Fitting a nanobody to a helical face of an A/B barrel protein

A surface that mixes nonpolar and charged side chains poses a chemical problem, because a binder must cover the former without stripping water from the latter and leaving them unpaired. The site studied here, a largely helical patch on a stress-response A/B barrel domain-containing protein from Micrococcales, was such a surface. Nothing was measured in the laboratory: all structures were predicted, and each effect was judged from the modelled interface.

The target sequence was MIAHVAVFTFGPEMTEERTEALAVELRAMALRIPSIKRYTAGPNLRMRPGGADFGVVAVLEDQAGIDAYLDSPDHVDLVTTSIAPFLVQRQAVQVELPDDWAPLWEG

The starting nanobody (VHH), of 119 residues, was EVQLQESGGGLVQAGGSLRLSCAASGRTSSIELMGWFRQAPGKEREFVAEIYWDDGRIYYADSVKGRFTISRDNAKNTVYLQMNSLKPEDTAVYYCAAILSRRDTGTYWGQGTQVTVSS

A model of the two together, with the target as the first chain:
Amino acid sequence: MIAHVAVFTFGPEMTEERTEALAVELRAMALRIPSIKRYTAGPNLRMRPGGADFGVVAVLEDQAGIDAYLDSPDHVDLVTTSIAPFLVQRQAVQVELPDDWAPLWEG
Amino acid sequence: EVQLQESGGGLVQAGGSLRLSCAASGRTSSIELMGWFRQAPGKEREFVAEIYWDDGRIYYADSVKGRFTISRDNAKNTVYLQMNSLKPEDTAVYYCAAILSRRDTGTYWGQGTQVTVSS
């Protein structure tokens, strides 16, 4: 399993209303892309100061799943219309997840 | 929590029409969009149509554009799928789905309704 983690920093035109709409649009997009196994997206909760404005966590099985997600016309269109116009900085990483990713402690 | 109940499925001949309904109950004030997906035997679930609850934006899969129409009745918390010019390849179980506001990150699914299109 692969985790694709992306974070975004936005300019001032990215309102709170647009940010919340983006989270919903990303979740709807994920349902249209069968390769995505788990997905969440939303604004930074700001539990600590600093950091990016918005985050995405997607879980996919392999390289083919990553390509099907990132190269999907749905993903490209949403990035073009709802992210890129407001974007200051984007960082992304793919990390390996164990298939049986268990809690570090029982219970 | 939101509960979804589909209705309106059945058997119809090719070229015919059916109208599906999906009524939402529970915490419906949080609904941001509702939509329809379908799954034929031995195939993956595929997107059919969706509608955003407040602004009415609509998306269709290419395979149903011009034949299917999604609509909503916000007062009844219900979404409809009008299916015209049905083809045998439209045969599937049709599922209603709802996405709620960011604070409720769950995707909610109905139990499905069978649509069978005979040639």

Numbering ran sequentially along each chain, not by an antibody scheme. In the starting model, the binder's Phe37, Ile99, Thr107 and Trp109 gathered around target Leu31. Binder Glu50 and Arg57 formed salt bridges with target Arg32 and Glu25, respectively, while binder Leu100 and Asp104 made backbone hydrogen bonds to target Arg27. This was the first working design, and a script chose each round's edits.

In round 1, p.Glu32Asp + p.Ser101Gly + p.Asp104Ala ranked about level with the working design for predicted binding and was not kept. The shorter acid in CDR1 still rested against target Val24. In CDR3, position 104 lost its hydrogen bond and Thr107 left target Leu31, but Arg102 gained a salt bridge to target Glu20, perhaps in compensation.

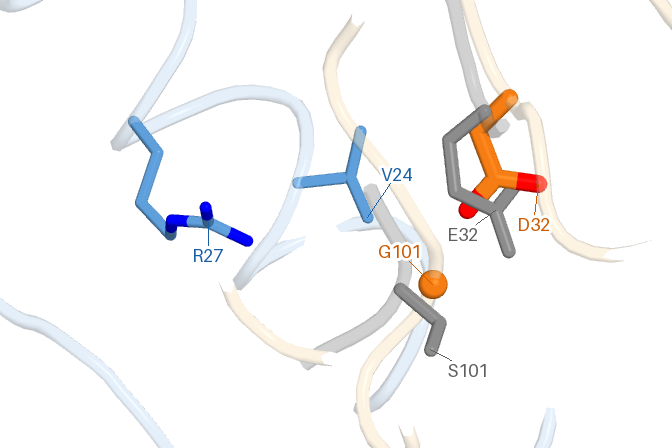
The edits p.Glu32Asp + p.Ser101Gly beside target Val24 and Arg27, with old side chains gray, new ones orange and target residues blue. Here and below, any dashes link polar atoms that lie close in one sampled model; the description keeps to bonds found in a majority of the models.

Round 2 tested p.Arg57Gln + p.Leu100Trp, which was predicted to bind less well and was discarded. The model could not place this binder reliably. Glutamine in CDR2 removed the charge that had paired with target Glu25, and tryptophan may have crowded CDR3 near target Arg27, but neither explanation could be checked.

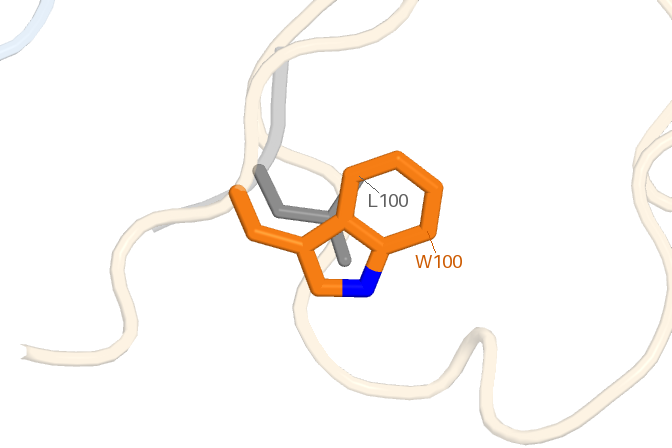
The edit p.Leu100Trp, with no target residue near enough to draw.

In round 3, the binder bearing p.Tyr52Phe + p.Tyr59Ile + p.Ile99Leu outperformed the working design in prediction and replaced it. In CDR2, Phe52 lay on target Val24 and Ala28 where tyrosine had met Glu25, a plausible shift for a ring without its hydroxyl, and Ile59 grazed target Arg32. Leu99 in CDR3 kept target Arg27 and Ala28 but released Leu31. Binder Glu32 and Arg102 gained salt bridges to target Arg27 and Glu20, respectively. No single edit could be credited.

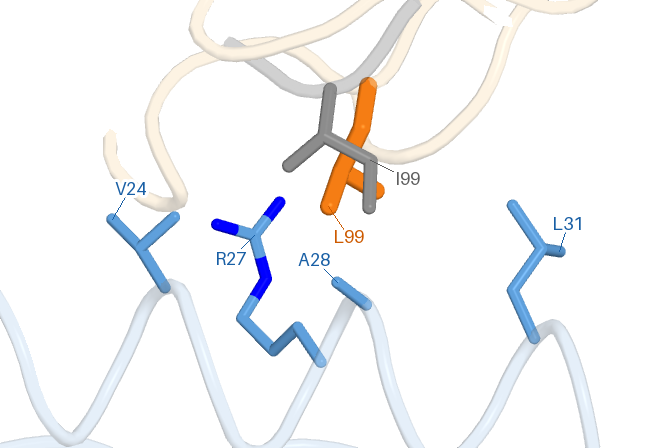
The edit p.Ile99Leu among target Val24, Arg27, Ala28 and Leu31.

Examined computationally in round 4, p.Ser101Gly appeared neutral and was not retained. Serine and glycine both only brushed target Arg27. Binder Glu32 lost its salt bridge to that arginine at no evident cost, suggesting that the pair contributed little.

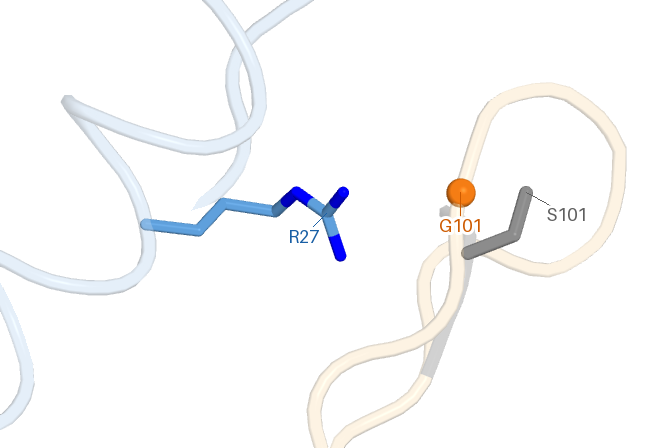
The edit p.Ser101Gly next to target Arg27.

In round 5, the binder with p.Ile59Arg + p.Arg103Lys matched the working design in modelled binding and was set aside. Arg59 formed a salt bridge with target Glu25 but also lay against target Arg32, so attraction and repulsion may have cancelled. Position 103 in CDR3 made no lasting contact with either side chain.

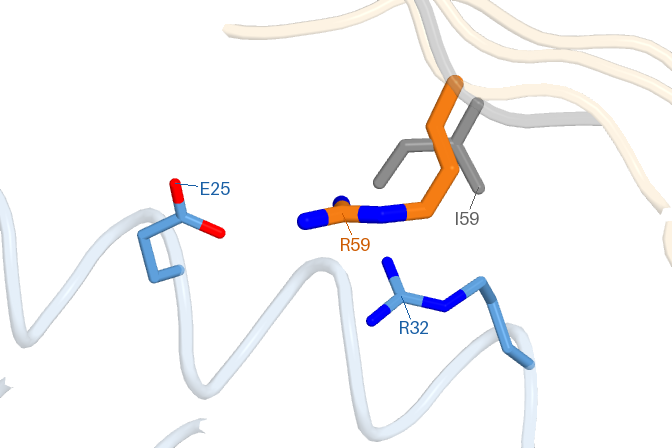
The edit p.Ile59Arg with target Glu25 and Arg32.

For p.Leu33Asp + p.Phe52Gly + p.Leu99Ile + p.Gly106Asp, in round 6, the prediction was looser binding, and the working design stood. Glycine removed the ring that had covered target Val24 and Ala28, and Asp33 in CDR1 only skimmed that pair, whereas leucine had sat against Ala28. Ile99 regained target Leu31, and Asp106 found no partner. Lost nonpolar cover was a plausible cause.

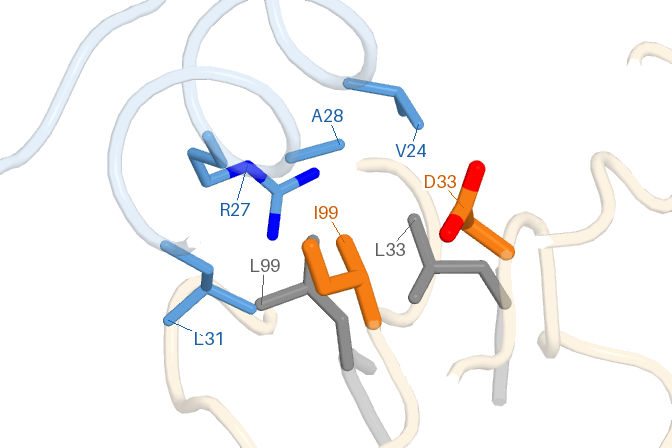
The edits p.Leu99Ile + p.Leu33Asp near target Val24, Arg27, Ala28 and Leu31.

Compared with the working design in round 7, p.Leu99Val + p.Leu100Glu + p.Ser101Gly + p.Gly106Leu ranked far lower for predicted binding and was rejected. No dependable arrangement of the complex emerged, so contacts could not explain the result. Binder Leu99 and Leu100 had both engaged target Arg27, and shortening one while charging the other may have unsettled CDR3.

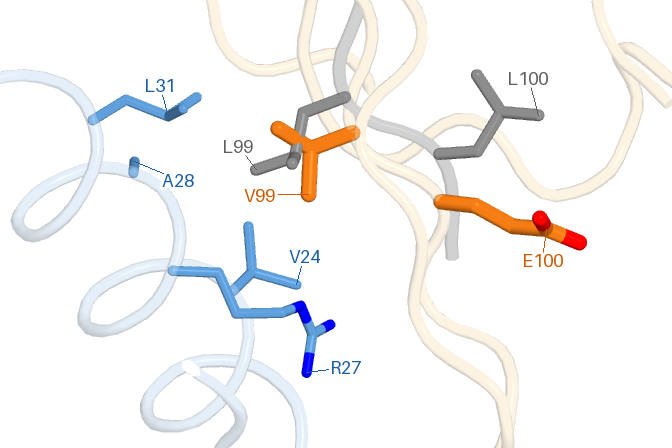
The edits p.Leu99Val + p.Leu100Glu with target Val24, Arg27, Ala28 and Leu31.

Round 8 introduced p.Ile59Tyr + p.Leu99Thr + p.Ser101Asp, which was predicted to bind much less well and was dropped. Tyr59 rested on target Arg32, but the small, polar Thr99 lay against target Leu31 instead of Arg27 and Ala28. Neighbouring binder Leu100 lost its backbone hydrogen bond, suggesting that a well-seated side chain at 99 helped to position the loop.

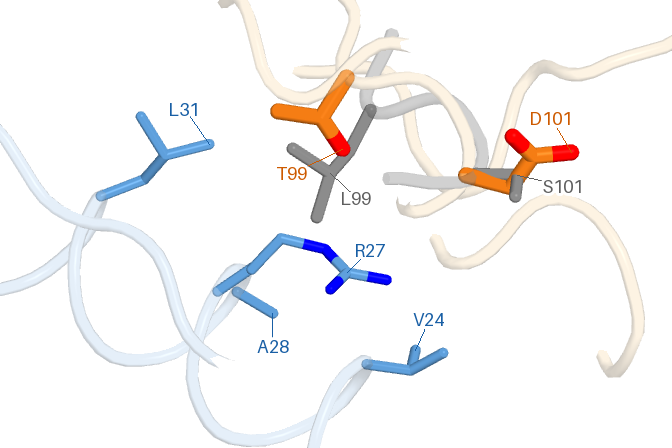
The edits p.Leu99Thr + p.Ser101Asp beside target Val24, Arg27, Ala28 and Leu31.

In round 9, the binder bearing p.Thr107Val surpassed the working design in computed binding and was carried forward. This CDR3 position touched target Leu31 both before and after. Valine has nearly the shape of threonine, with a methyl in place of the hydroxyl, so the gain probably came from a better chemical match to the leucine at an existing contact.

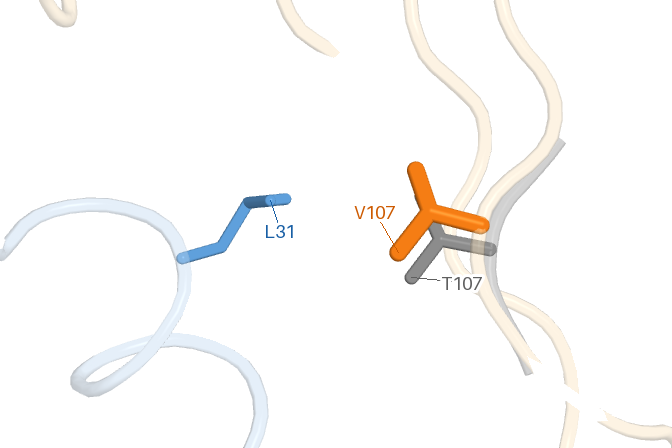
The edit p.Thr107Val beside target Leu31.

Modelled in round 10, p.Phe52Trp + p.Arg57Tyr + p.Leu99Phe + p.Ser101Val appeared to be a large setback and was not adopted. The binder's placement became uncertain. Its Phe52 and Leu99 had both fitted against the small target Ala28, where larger rings may have lacked room, and tyrosine could not preserve the salt bridge to target Glu25.

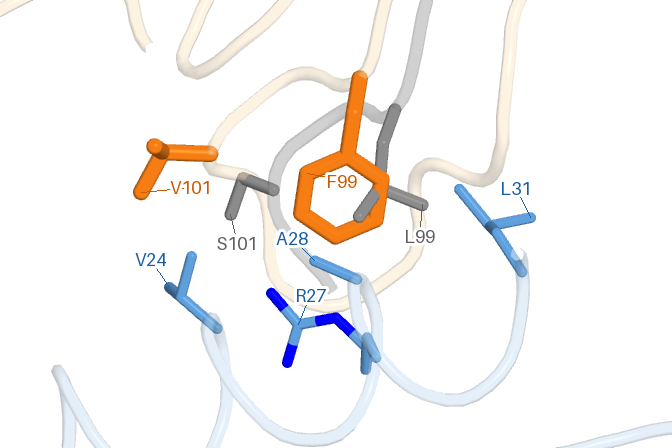
The edits p.Leu99Phe + p.Ser101Val with target Val24, Arg27, Ala28 and Leu31.

In round 11, the binder with p.Ile59Glu + p.Leu99Phe + p.Arg102Leu fell far short of the working design in prediction and was discarded. Again there was no trustworthy complex to inspect. Ile59 had rested on target Arg32, and Arg102 had reached target Glu20, Arg27 and Pro43. Phe99, shared with the previous round, was a reasonable but unproven suspect.

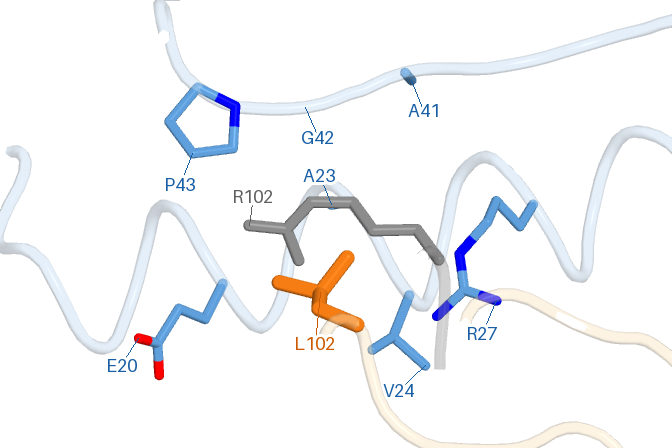
The edit p.Arg102Leu near target Glu20, Ala23, Val24, Arg27 and Pro43.

For p.Phe52Tyr + p.Leu99Val + p.Ser101Gly, in round 12, binding was expected to be looser, and the working design remained. With its hydroxyl restored, residue 52 returned from target Val24 and Ala28 to Glu25. Val99 made only glancing contacts, whereas leucine had lain against target Arg27 and Ala28. Both changes withdrew cover from Ala28, which may explain the decline.

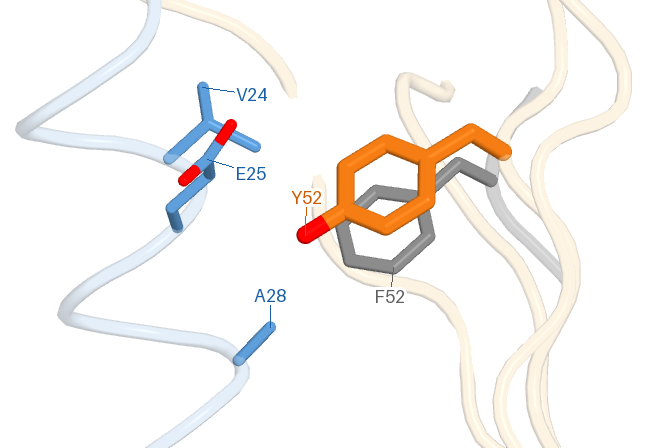
The edit p.Phe52Tyr with target Val24, Glu25 and Ala28.

Set against the working design in round 13, p.Glu32Lys + p.Leu33Val + p.Thr105Ser + p.Gly106Arg ranked higher for predicted binding and was adopted. Lys32 stayed on target Val24 but gave up the salt bridge to Arg27, Val33 touched the helix more lightly, and Ser105 and Arg106 grazed target Arg27. The benefit may have been indirect, since binder Asp104 recovered its backbone hydrogen bond, Leu99 reached target Leu31, and Phe52 added target Glu25.

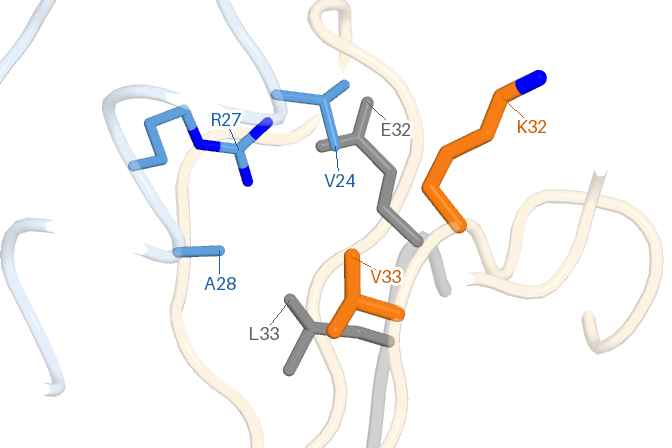
The edits p.Glu32Lys + p.Leu33Val near target Val24, Arg27 and Ala28.

Round 14 tested p.Ser101Gly + p.Arg102Ile, which was predicted to bind better and became the working design. Gly101 remained marginal to the interface. Ile102 kept target Pro43 and lay against Glu20 in place of the salt bridge. Because p.Ser101Gly alone had been neutral in an earlier background, isoleucine was the likelier contributor, perhaps because an exposed ion pair gains little over leaving both charges in water.

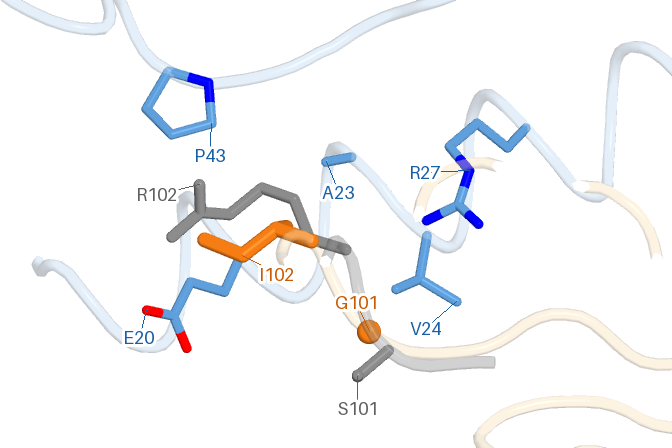
The edits p.Arg102Ile + p.Ser101Gly with target Glu20, Ala23, Val24, Arg27 and Pro43.

In round 15, the binder bearing p.Ser105Trp + p.Arg106Gln underperformed the working design in the model and was rejected. Where serine had only brushed the target, Trp105 lay against Ala23, Arg27 and Ala41 and made a backbone hydrogen bond to Arg27. Gln106 stayed as peripheral as the arginine before it. These added contacts did not explain the decline.

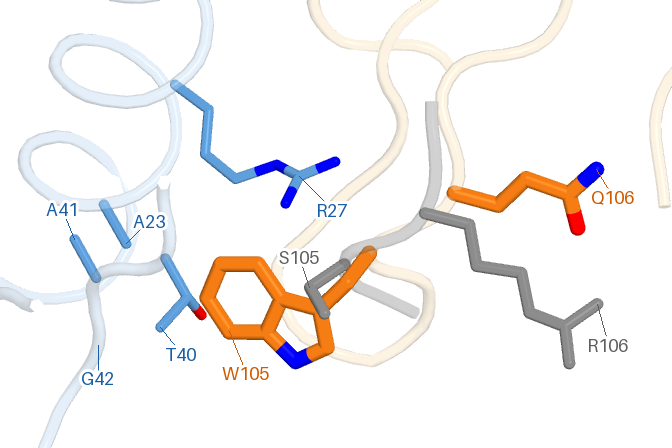
The edits p.Ser105Trp + p.Arg106Gln near target Ala23, Arg27, Thr40, Ala41 and Gly42.

Assessed computationally in round 16, p.Gly101Asp appeared to make little difference and was not kept. Like glycine, aspartate only skimmed target Val24 and Arg27, although binder Ile102 lost target Pro43. This tolerance suggested that Asp101 had not been the main problem in round 8.

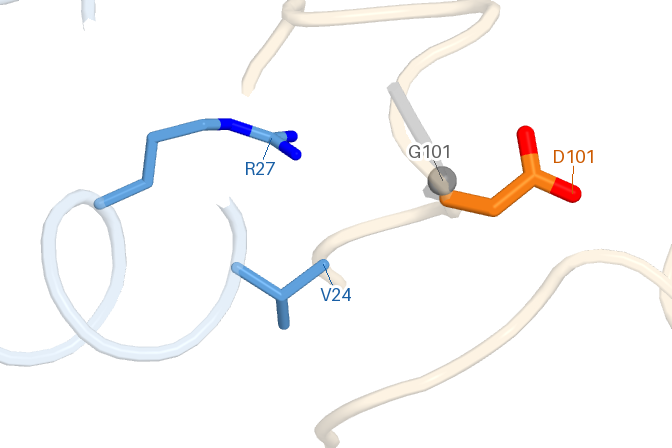
The edit p.Gly101Asp beside target Val24 and Arg27.

The best design overall was that of round 14, which also carried the edits of rounds 3, 9 and 13. It ranked far above the start for predicted binding, and its interface was modelled with confidence.

Its sequence was EVQLQESGGGLVQAGGSLRLSCAASGRTSSIKVMGWFRQAPGKEREFVAEIFWDDGRIIYADSVKGRFTISRDNAKNTVYLQMNSLKPEDTAVYYCAALLGIRDSRVYWGQGTQVTVSS

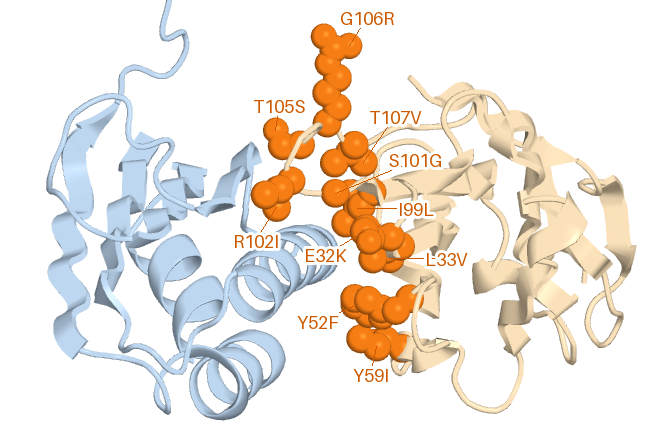
The final complex, with the target pale blue, the binder pale orange and side chains that differ from the start as orange spheres.

Taken together, the predictions favoured nonpolar cover of moderate size over target Ala28 and Leu31, supplied by binder Phe52, Leu99 and Val107 with framework Phe37. Only the benefit of Val107 was shown in isolation. Around this centre, the favoured binder kept an acid at 50 for target Arg32, a base at 57 for target Glu25, and backbone hydrogen bonds from 100 and 104 to target Arg27. Binder Phe47 and Ile59 rested on target Arg32, Lys32 on Val24, and Ile102 on Glu20 and Pro43, while binder position 101 tolerated serine, glycine or aspartate. Although the evidence came from combined edits, the predictions argued against smaller, polar or aromatic residues at binder position 99, against replacing Phe52, Arg57 or Leu100, and against adding bulk at 105 merely to gain contacts.